# Sequence changes in a minibinder against CheW

The target was the chemotaxis protein CheW from a Gemmatimonadaceae bacterium. The site was a stretch of largely hydrophobic β-strands, bordered by loops and helices that carried several charged side chains.

Target sequence: MNVLLFEVARQRYALPMHSVKEIIRAVSVSVLPETPPIVAGVINVRGSIIPVLNMRARFGADARAVHPSEHFIIVDEQHRLMALRVDRAVEMAQVEDAEIEKVAGVAGAAPYVVGALKMPDGLVLIHDPAAFLSEAESIALSTAMTAQEDG

Starting minibinder, 92 residues: DRRRRIERARRLLREMQRADNGGDEGDFGREFRAMLPELQEAWRELHDDDDDDDDDDEEDELLLLFLLLAQVFFALKERRDDRRRRRRRRRR

Backbone model:
């Protein structure tokens, strides 16, 4: 299984590489009114308006202004593009299934986390891009984006 | 010290689970951020010592705590963010 390793607030995380469309350096984000706190705003990538999720906010880290050294990881989830604002996109890694501990039996309650990657130097949380937004957050974002398009 | 870290993690997990059930808005962000490095250190200590007879059970417990703490934290944070949105709407 191929994963993309990234850092937020000095912790390593992973997401499945098949969800990743591209990685770009952070750019200025346009504020989108009436979005959940996790949504930093939107960016325009080749004509597509893509919401930017503040992964520091999702992981409970202190807020900070977007810095040019940061990356946006653009993921495609169920035909929705989202940009994950992270401190640094680190590397792609190929991992064996035996190195992955999956959340069993409990995942149905609040499945922001798919599992953990076991490494000798640390544990890495594997996140499902489909779960980065709650249902309520997804609805609020969709409403806000529709309002912006219509003016 | 590894055992103390695990006990602190269990206590934090129980507090967060109780808040999840009872709607408490305590500041678990600071505690969660502080606990992650503690669990990482416990994990590294476990894998530096190759003569520990209890590695498999303790490894499984660390993995479970790591996953459950993250899962409950994200659920609590979502609920707290929803309540903040509702309070802002009521001011209007």
């Amino acid at each position: 299984m191929n994963v993309l390793l990234f850092e937020v607030a000095r912790q390593r995380y992973a997401l499945p590489m098949h969800s990743v469309k591209e990685i770009i350096r952070a750019v200025s984000v346009s504020v989108l009114p009436e979005t959940p706190p996790i949504v930093a705003g939107v960016i325009n990538v080749r004509g597509s308006i893509i919401p930017v999720l503040n992964m520091r906010a999702r992981f409970g880290a202190d807020a900070r202004a977007v810095h040019p050294s940061e990356h946006f990881i653009i993921v495609d989830e169920q035909h929705r593009l989202m940009a994950l604002r992270v401190d640094r996109a680190v590397e792609m890694a190929q991992v064996e299934d035996a190195e992955i501990e999956k959340v069993a039996g409990v995942a149905g309650a609040a499945p922001y986390v798919v599992g953990a990657l076991k490494m000798p130097d640390g544990l890495v949380l594997i996140h499902d891009p489909a779960a980065f937004l709650s249902e309520a957050e997804s609805i609020a974002l969709s409403t806000a984006m529709t309002a912006q398009e219509d003016g | 010290d590894r055992r103390r870290r695990i006990e602190r993690a269990r206590r934090l997990l129980r507090e967060m689970q109780r808040a999840d059930n009872g709607g408490d808005e305590g500041d678990f962000g600071r505690e969660f951020r502080a606990m992650l490095p503690e669990l990482q250190e416990a994990w590294r200590e476990l894998h530096d010592d190759d003569d520990d007879d209890d590695d498999d059970d303790e490894e499984d417990e660390l993995l479970l705590l790591f996953l459950l703490l993250a899962q409950v934290f994200f659920a609590l944070k979502e609920r707290r963010d929803d309540r903040r949105r509702r309070r802002r709407r009521r001011r209007r």

All structures and all effects on binding came from computational prediction, and none was measured. The binder met CheW mainly through its second and third helices. Every change was made in the binder, and each mutant was compared with its parent, the best design up to that point.

## F74Q

The F74Q mutant was predicted to bind CheW worse. Phe74, on helix 3, had packed against the target's Phe59, Tyr112, Val113 and His127. The mutant could not be placed reliably, but a polar amide was probably a poor substitute for a ring in this largely aromatic patch.

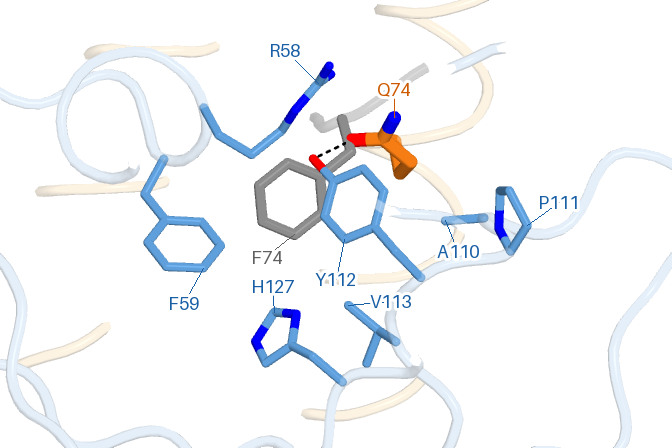
F74Q near CheW Phe59, Tyr112 and His127, with the old side chain in gray, the new one in orange and target residues in blue. In every panel, a dashed line is a polar contact in that particular model; the text follows the consensus of the predictions, so the two can differ.

## L63W

The L63W mutant was expected to bind less tightly than the parent. Leu63, on helix 3, had rested against CheW Glu101, Lys118 and Leu123. No dependable complex emerged with tryptophan, which may have been too bulky for that space.

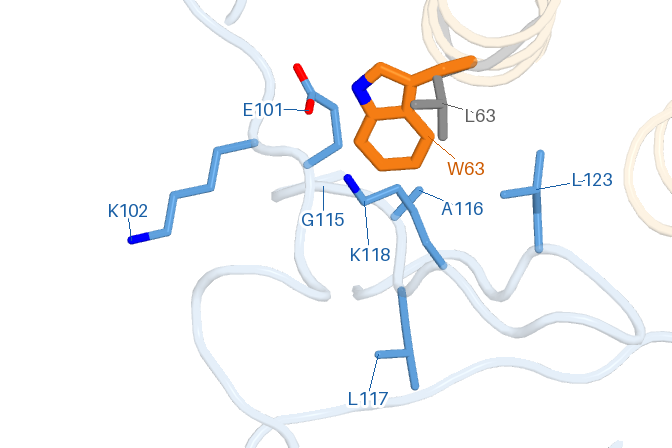
L63W, overlaid on the parent's pose, with CheW Glu101, Lys118 and Leu123.

## R33S

On a quick pass, R33S seemed neutral for predicted binding, and the parent was kept. Arg33, on helix 2, had touched CheW Gly60 and Ala61, hydrogen-bonded to the Gly60 backbone and formed a salt bridge with Asp62. These contacts may have contributed little, although the mutant's placement was uncertain.

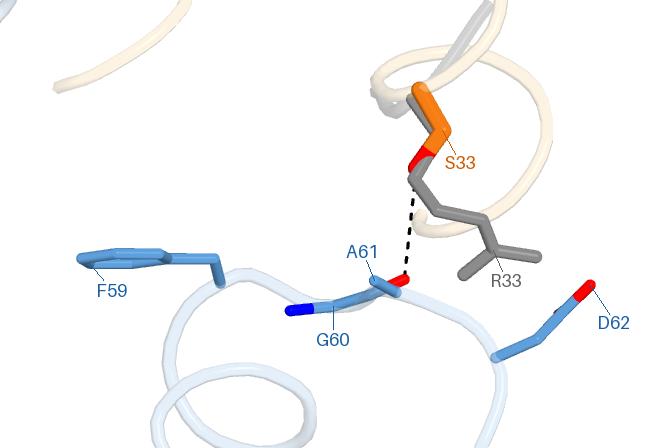
R33S beside CheW Gly60, Ala61 and Asp62.

## W43V

The W43V mutant bound worse in the prediction. Trp43, on helix 2, had lain against CheW Lys118, Gly122 and Leu123 and hydrogen-bonded to the backbone of Met119. The new geometry was unresolved, but valine's side chain offered neither a broad face nor a hydrogen-bond donor, a likely reason for the loss.

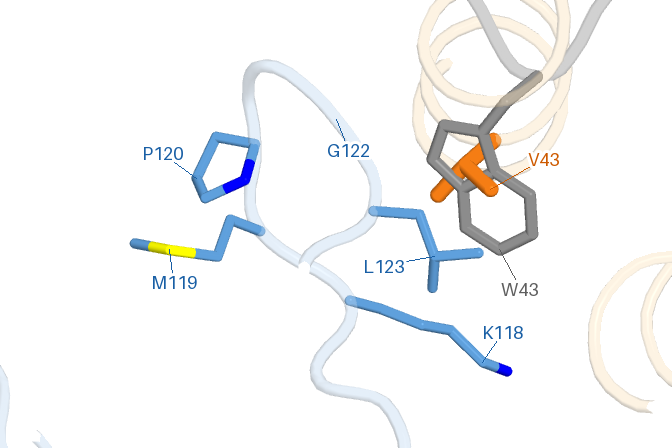
W43V beside CheW Lys118, Met119, Gly122 and Leu123.

## F66Y and D81W

The F66Y/D81W mutant was expected to bind about as well as the parent and was not carried forward. On helix 3, Phe66 had packed against CheW Ala116, Leu123 and Leu125, while Asp81 sat near the like-charged Glu137. With no trustworthy model of the complex, two neutral changes could not be distinguished from two that cancelled.

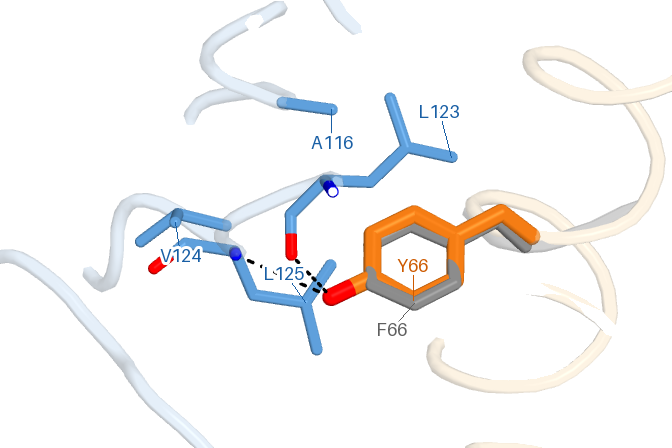
F66Y beside CheW Ala116, Leu123 and Leu125.

## L67F

At first look, L67F seemed to hurt predicted binding. Leu67, on helix 3, had fitted against CheW Val103, Gly115 and Ala116. The mutant's position was uncertain, but a rigid ring may have been hard to accommodate so close to the target's strand.

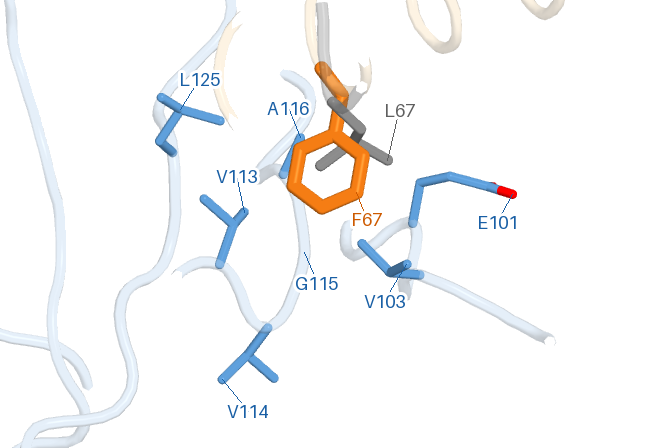
L67F, overlaid on the parent's pose, with CheW Val103, Gly115 and Ala116.

## F66L and F74L

The F66L/F74L mutant was computed to bind worse. It lost the ring facing CheW Leu123 and Leu125 and the ring facing Phe59 and Tyr112, and it found no convincing placement. Hydrophobic character alone was apparently insufficient at one or both positions.

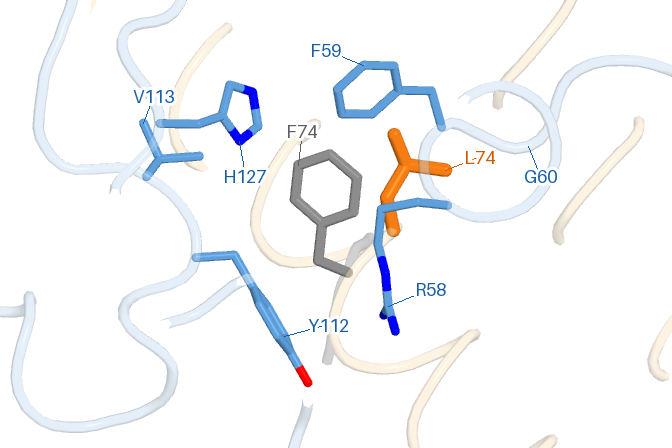
F74L, overlaid on the parent's pose, with CheW Phe59, Tyr112, Val113 and His127.

## W43V and R44V

The W43V/R44V mutant was expected to bind less tightly than the parent. Besides the tryptophan, it gave up the neighbouring Arg44, which had leaned on CheW Asp121. Its contacts could not be assigned, and since W43V had been unfavorable alone, the result said little about Arg44.

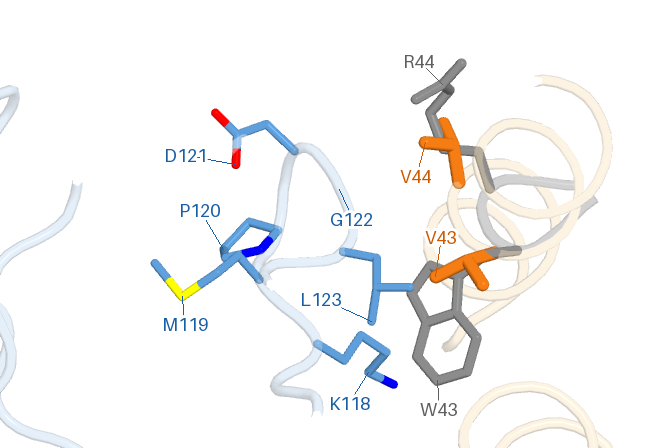
W43V and R44V beside CheW Lys118, Asp121 and Leu123.

## R85W

On a quick pass, R85W seemed to help predicted binding greatly. Arg85, late in helix 3, had only grazed CheW Ala136 and Glu137. Tryptophan packed against the target's Glu34, Thr35, Pro36 and Ala140, and its flat, mostly nonpolar surface probably anchored this end of the helix. Elsewhere, binder Asp81 gained a salt bridge to CheW Arg58, while binder Asp82 came near the like-charged Glu137. This mutant became the parent.

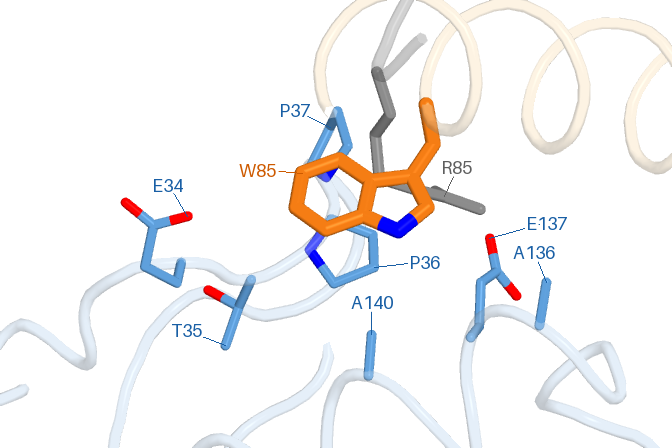
R85W among CheW Glu34, Thr35, Pro36 and Ala140.

## Q71N

The Q71N mutant was predicted to bind better. In the parent, Gln71 on helix 3 touched CheW Ala110. Asparagine instead hydrogen-bonded to the backbone of the target's Tyr112, suggesting that a shorter amide suited this loop. Binder Ala75 also settled against Tyr112, although binder Gln40 lost a hydrogen bond to CheW Gln11 and binder Lys77 lost contact with Gly60. Q71N was carried forward with R85W.

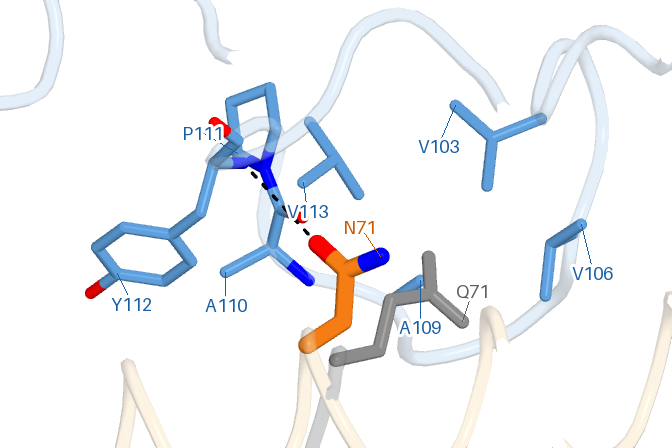
Q71N beside CheW Ala110 and Tyr112.

## D50Q

The D50Q mutant was expected to bind about as well as the parent. Position 50 lay in a binder loop, where neither side chain made lasting contact with CheW, which probably explained the lack of effect. The change was dropped.

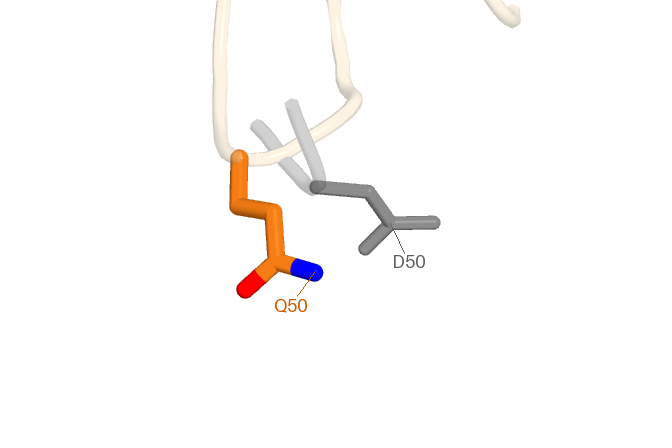
D50Q, with no CheW residue near enough to be drawn.

## L63D

At first look, L63D seemed to hurt predicted binding severely. Leucine had packed against CheW Glu101, Lys118 and Leu123, and the mutant gave no reliable complex. Aspartate probably removed nonpolar packing while bringing a negative charge close to Glu101, a cost that the nearby lysine apparently did not offset.

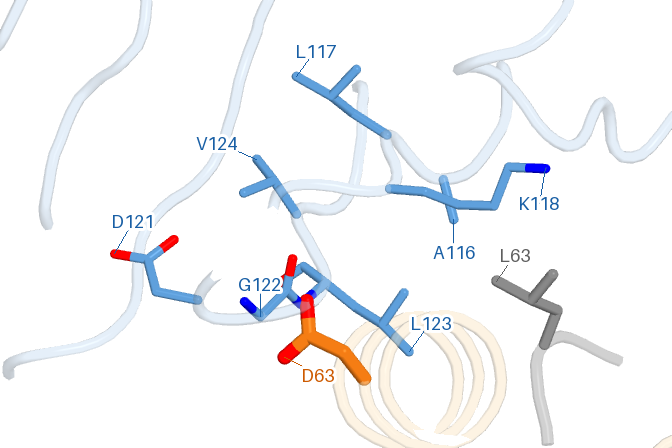
L63D, overlaid on the parent's pose, with CheW Ala116, Lys118 and Leu123.

## A70F

The A70F mutant bound better in the prediction. Ala70, on helix 3, had touched only CheW Leu125. Phenylalanine kept that contact and reached the target's Tyr13, probably filling space that alanine left empty. Binder Phe74 added contacts with CheW Arg58 and Leu125, and binder Gln40 regained its hydrogen bond to Gln11, while Asn71 lost its bond to the Tyr112 backbone. A70F joined the parent.

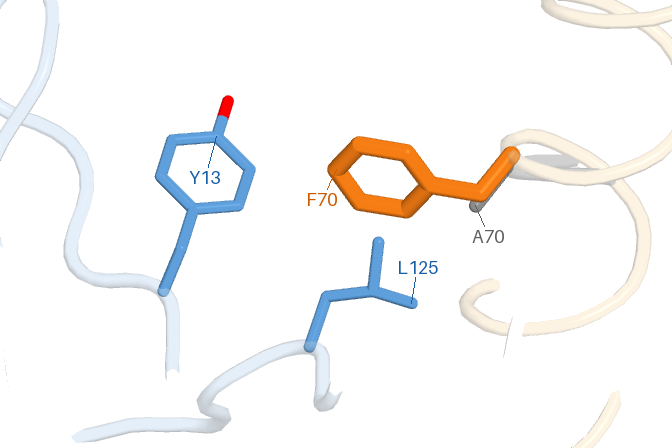
A70F beside CheW Tyr13 and Leu125.

## N71I

The N71I mutant was expected to bind less tightly than the parent. Asn71 by then only brushed CheW Val103 and the loop around Ala110. Isoleucine packed against Ala110, but binder Arg33 lost its contacts with CheW Gly60, Ala61 and Asp62. The contacts did not clearly explain the result, since removing Arg33 had earlier seemed neutral. Asparagine stayed.

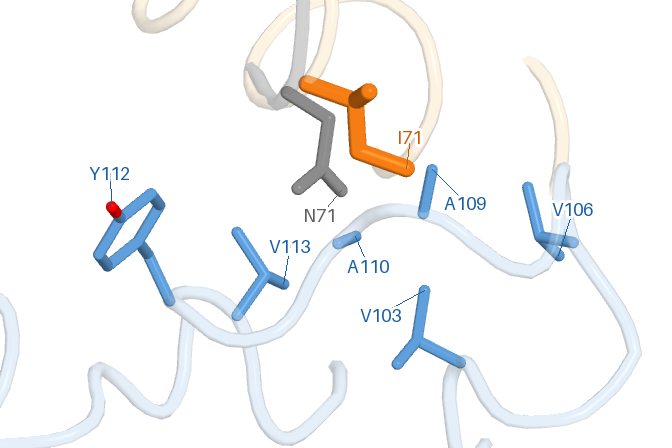
N71I near CheW Val103, Ala110 and Tyr112.

## G29I and L63V

On a quick pass, G29I with L63V seemed to help predicted binding. Gly29, on helix 2, had made no consistent contact, whereas isoleucine reached CheW Gly60. Val63 stayed against the target's Glu101 and Lys118 but no longer touched Leu123. Binder His47 gained contact with CheW Pro120, and binder Lys77 lost contact with Arg58. Added packing at position 29 or an easier fit at 63 could have been responsible, but neither change was tested alone. Both were kept.

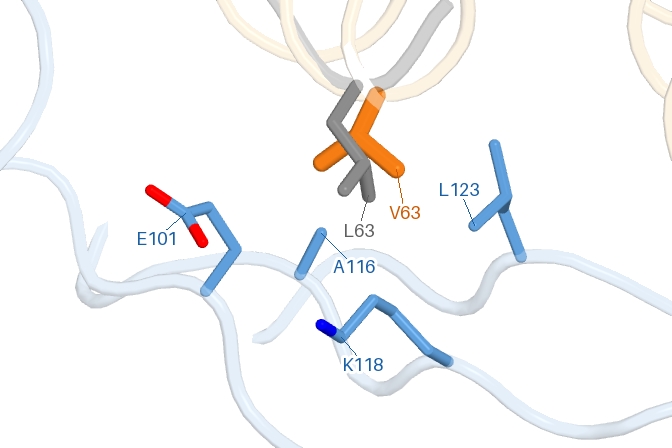
L63V beside CheW Glu101, Lys118 and Leu123.

## The final design

The best design combined G29I, L63V, A70F, Q71N and R85W. It was predicted to bind far better than the starting design, and its interface was modelled with confidence.

Final sequence: DRRRRIERARRLLREMQRADNGGDEGDFIREFRAMLPELQEAWRELHDDDDDDDDDDEEDELVLLFLLLFNVFFALKERRDDRRWRRRRRRR

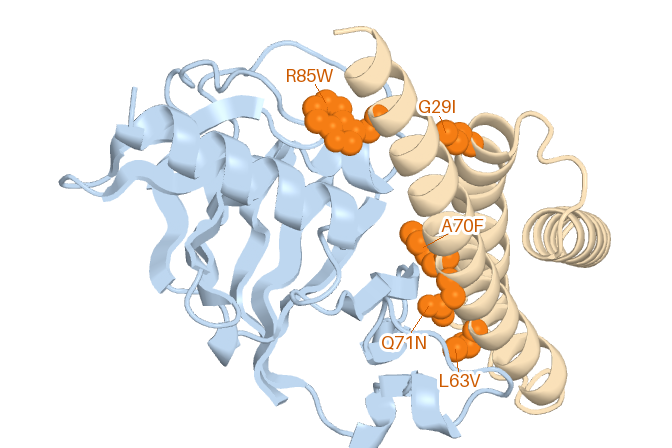
The final complex, with CheW in pale blue, the binder in pale orange and side chains that differ from the start as orange spheres.

## What CheW wanted from a binder

The predictions favored aromatic side chains spread along the interface: Trp43 against CheW Lys118 to Leu123, Phe70 against Tyr13 and Leu125, Phe74 against Phe59 and Tyr112, and Trp85 against Pro36 and Ala140. The largest gain came from placing that last ring where the binder had scarcely reached the target. Binder Phe66 also covered the hydrophobic strands, though its contribution was never isolated.

Between these rings, the predictions favored smaller residues: leucine or valine at binder position 63 (valine was tested only with Ile29), leucine at 67, and asparagine over glutamine or isoleucine at 71. They disfavored large rings at 63 and 67, a negative charge at 63, a small side chain at 43 and a polar one at 74. The changes tried at Arg33 and the loop residue Asp50 made little predicted difference.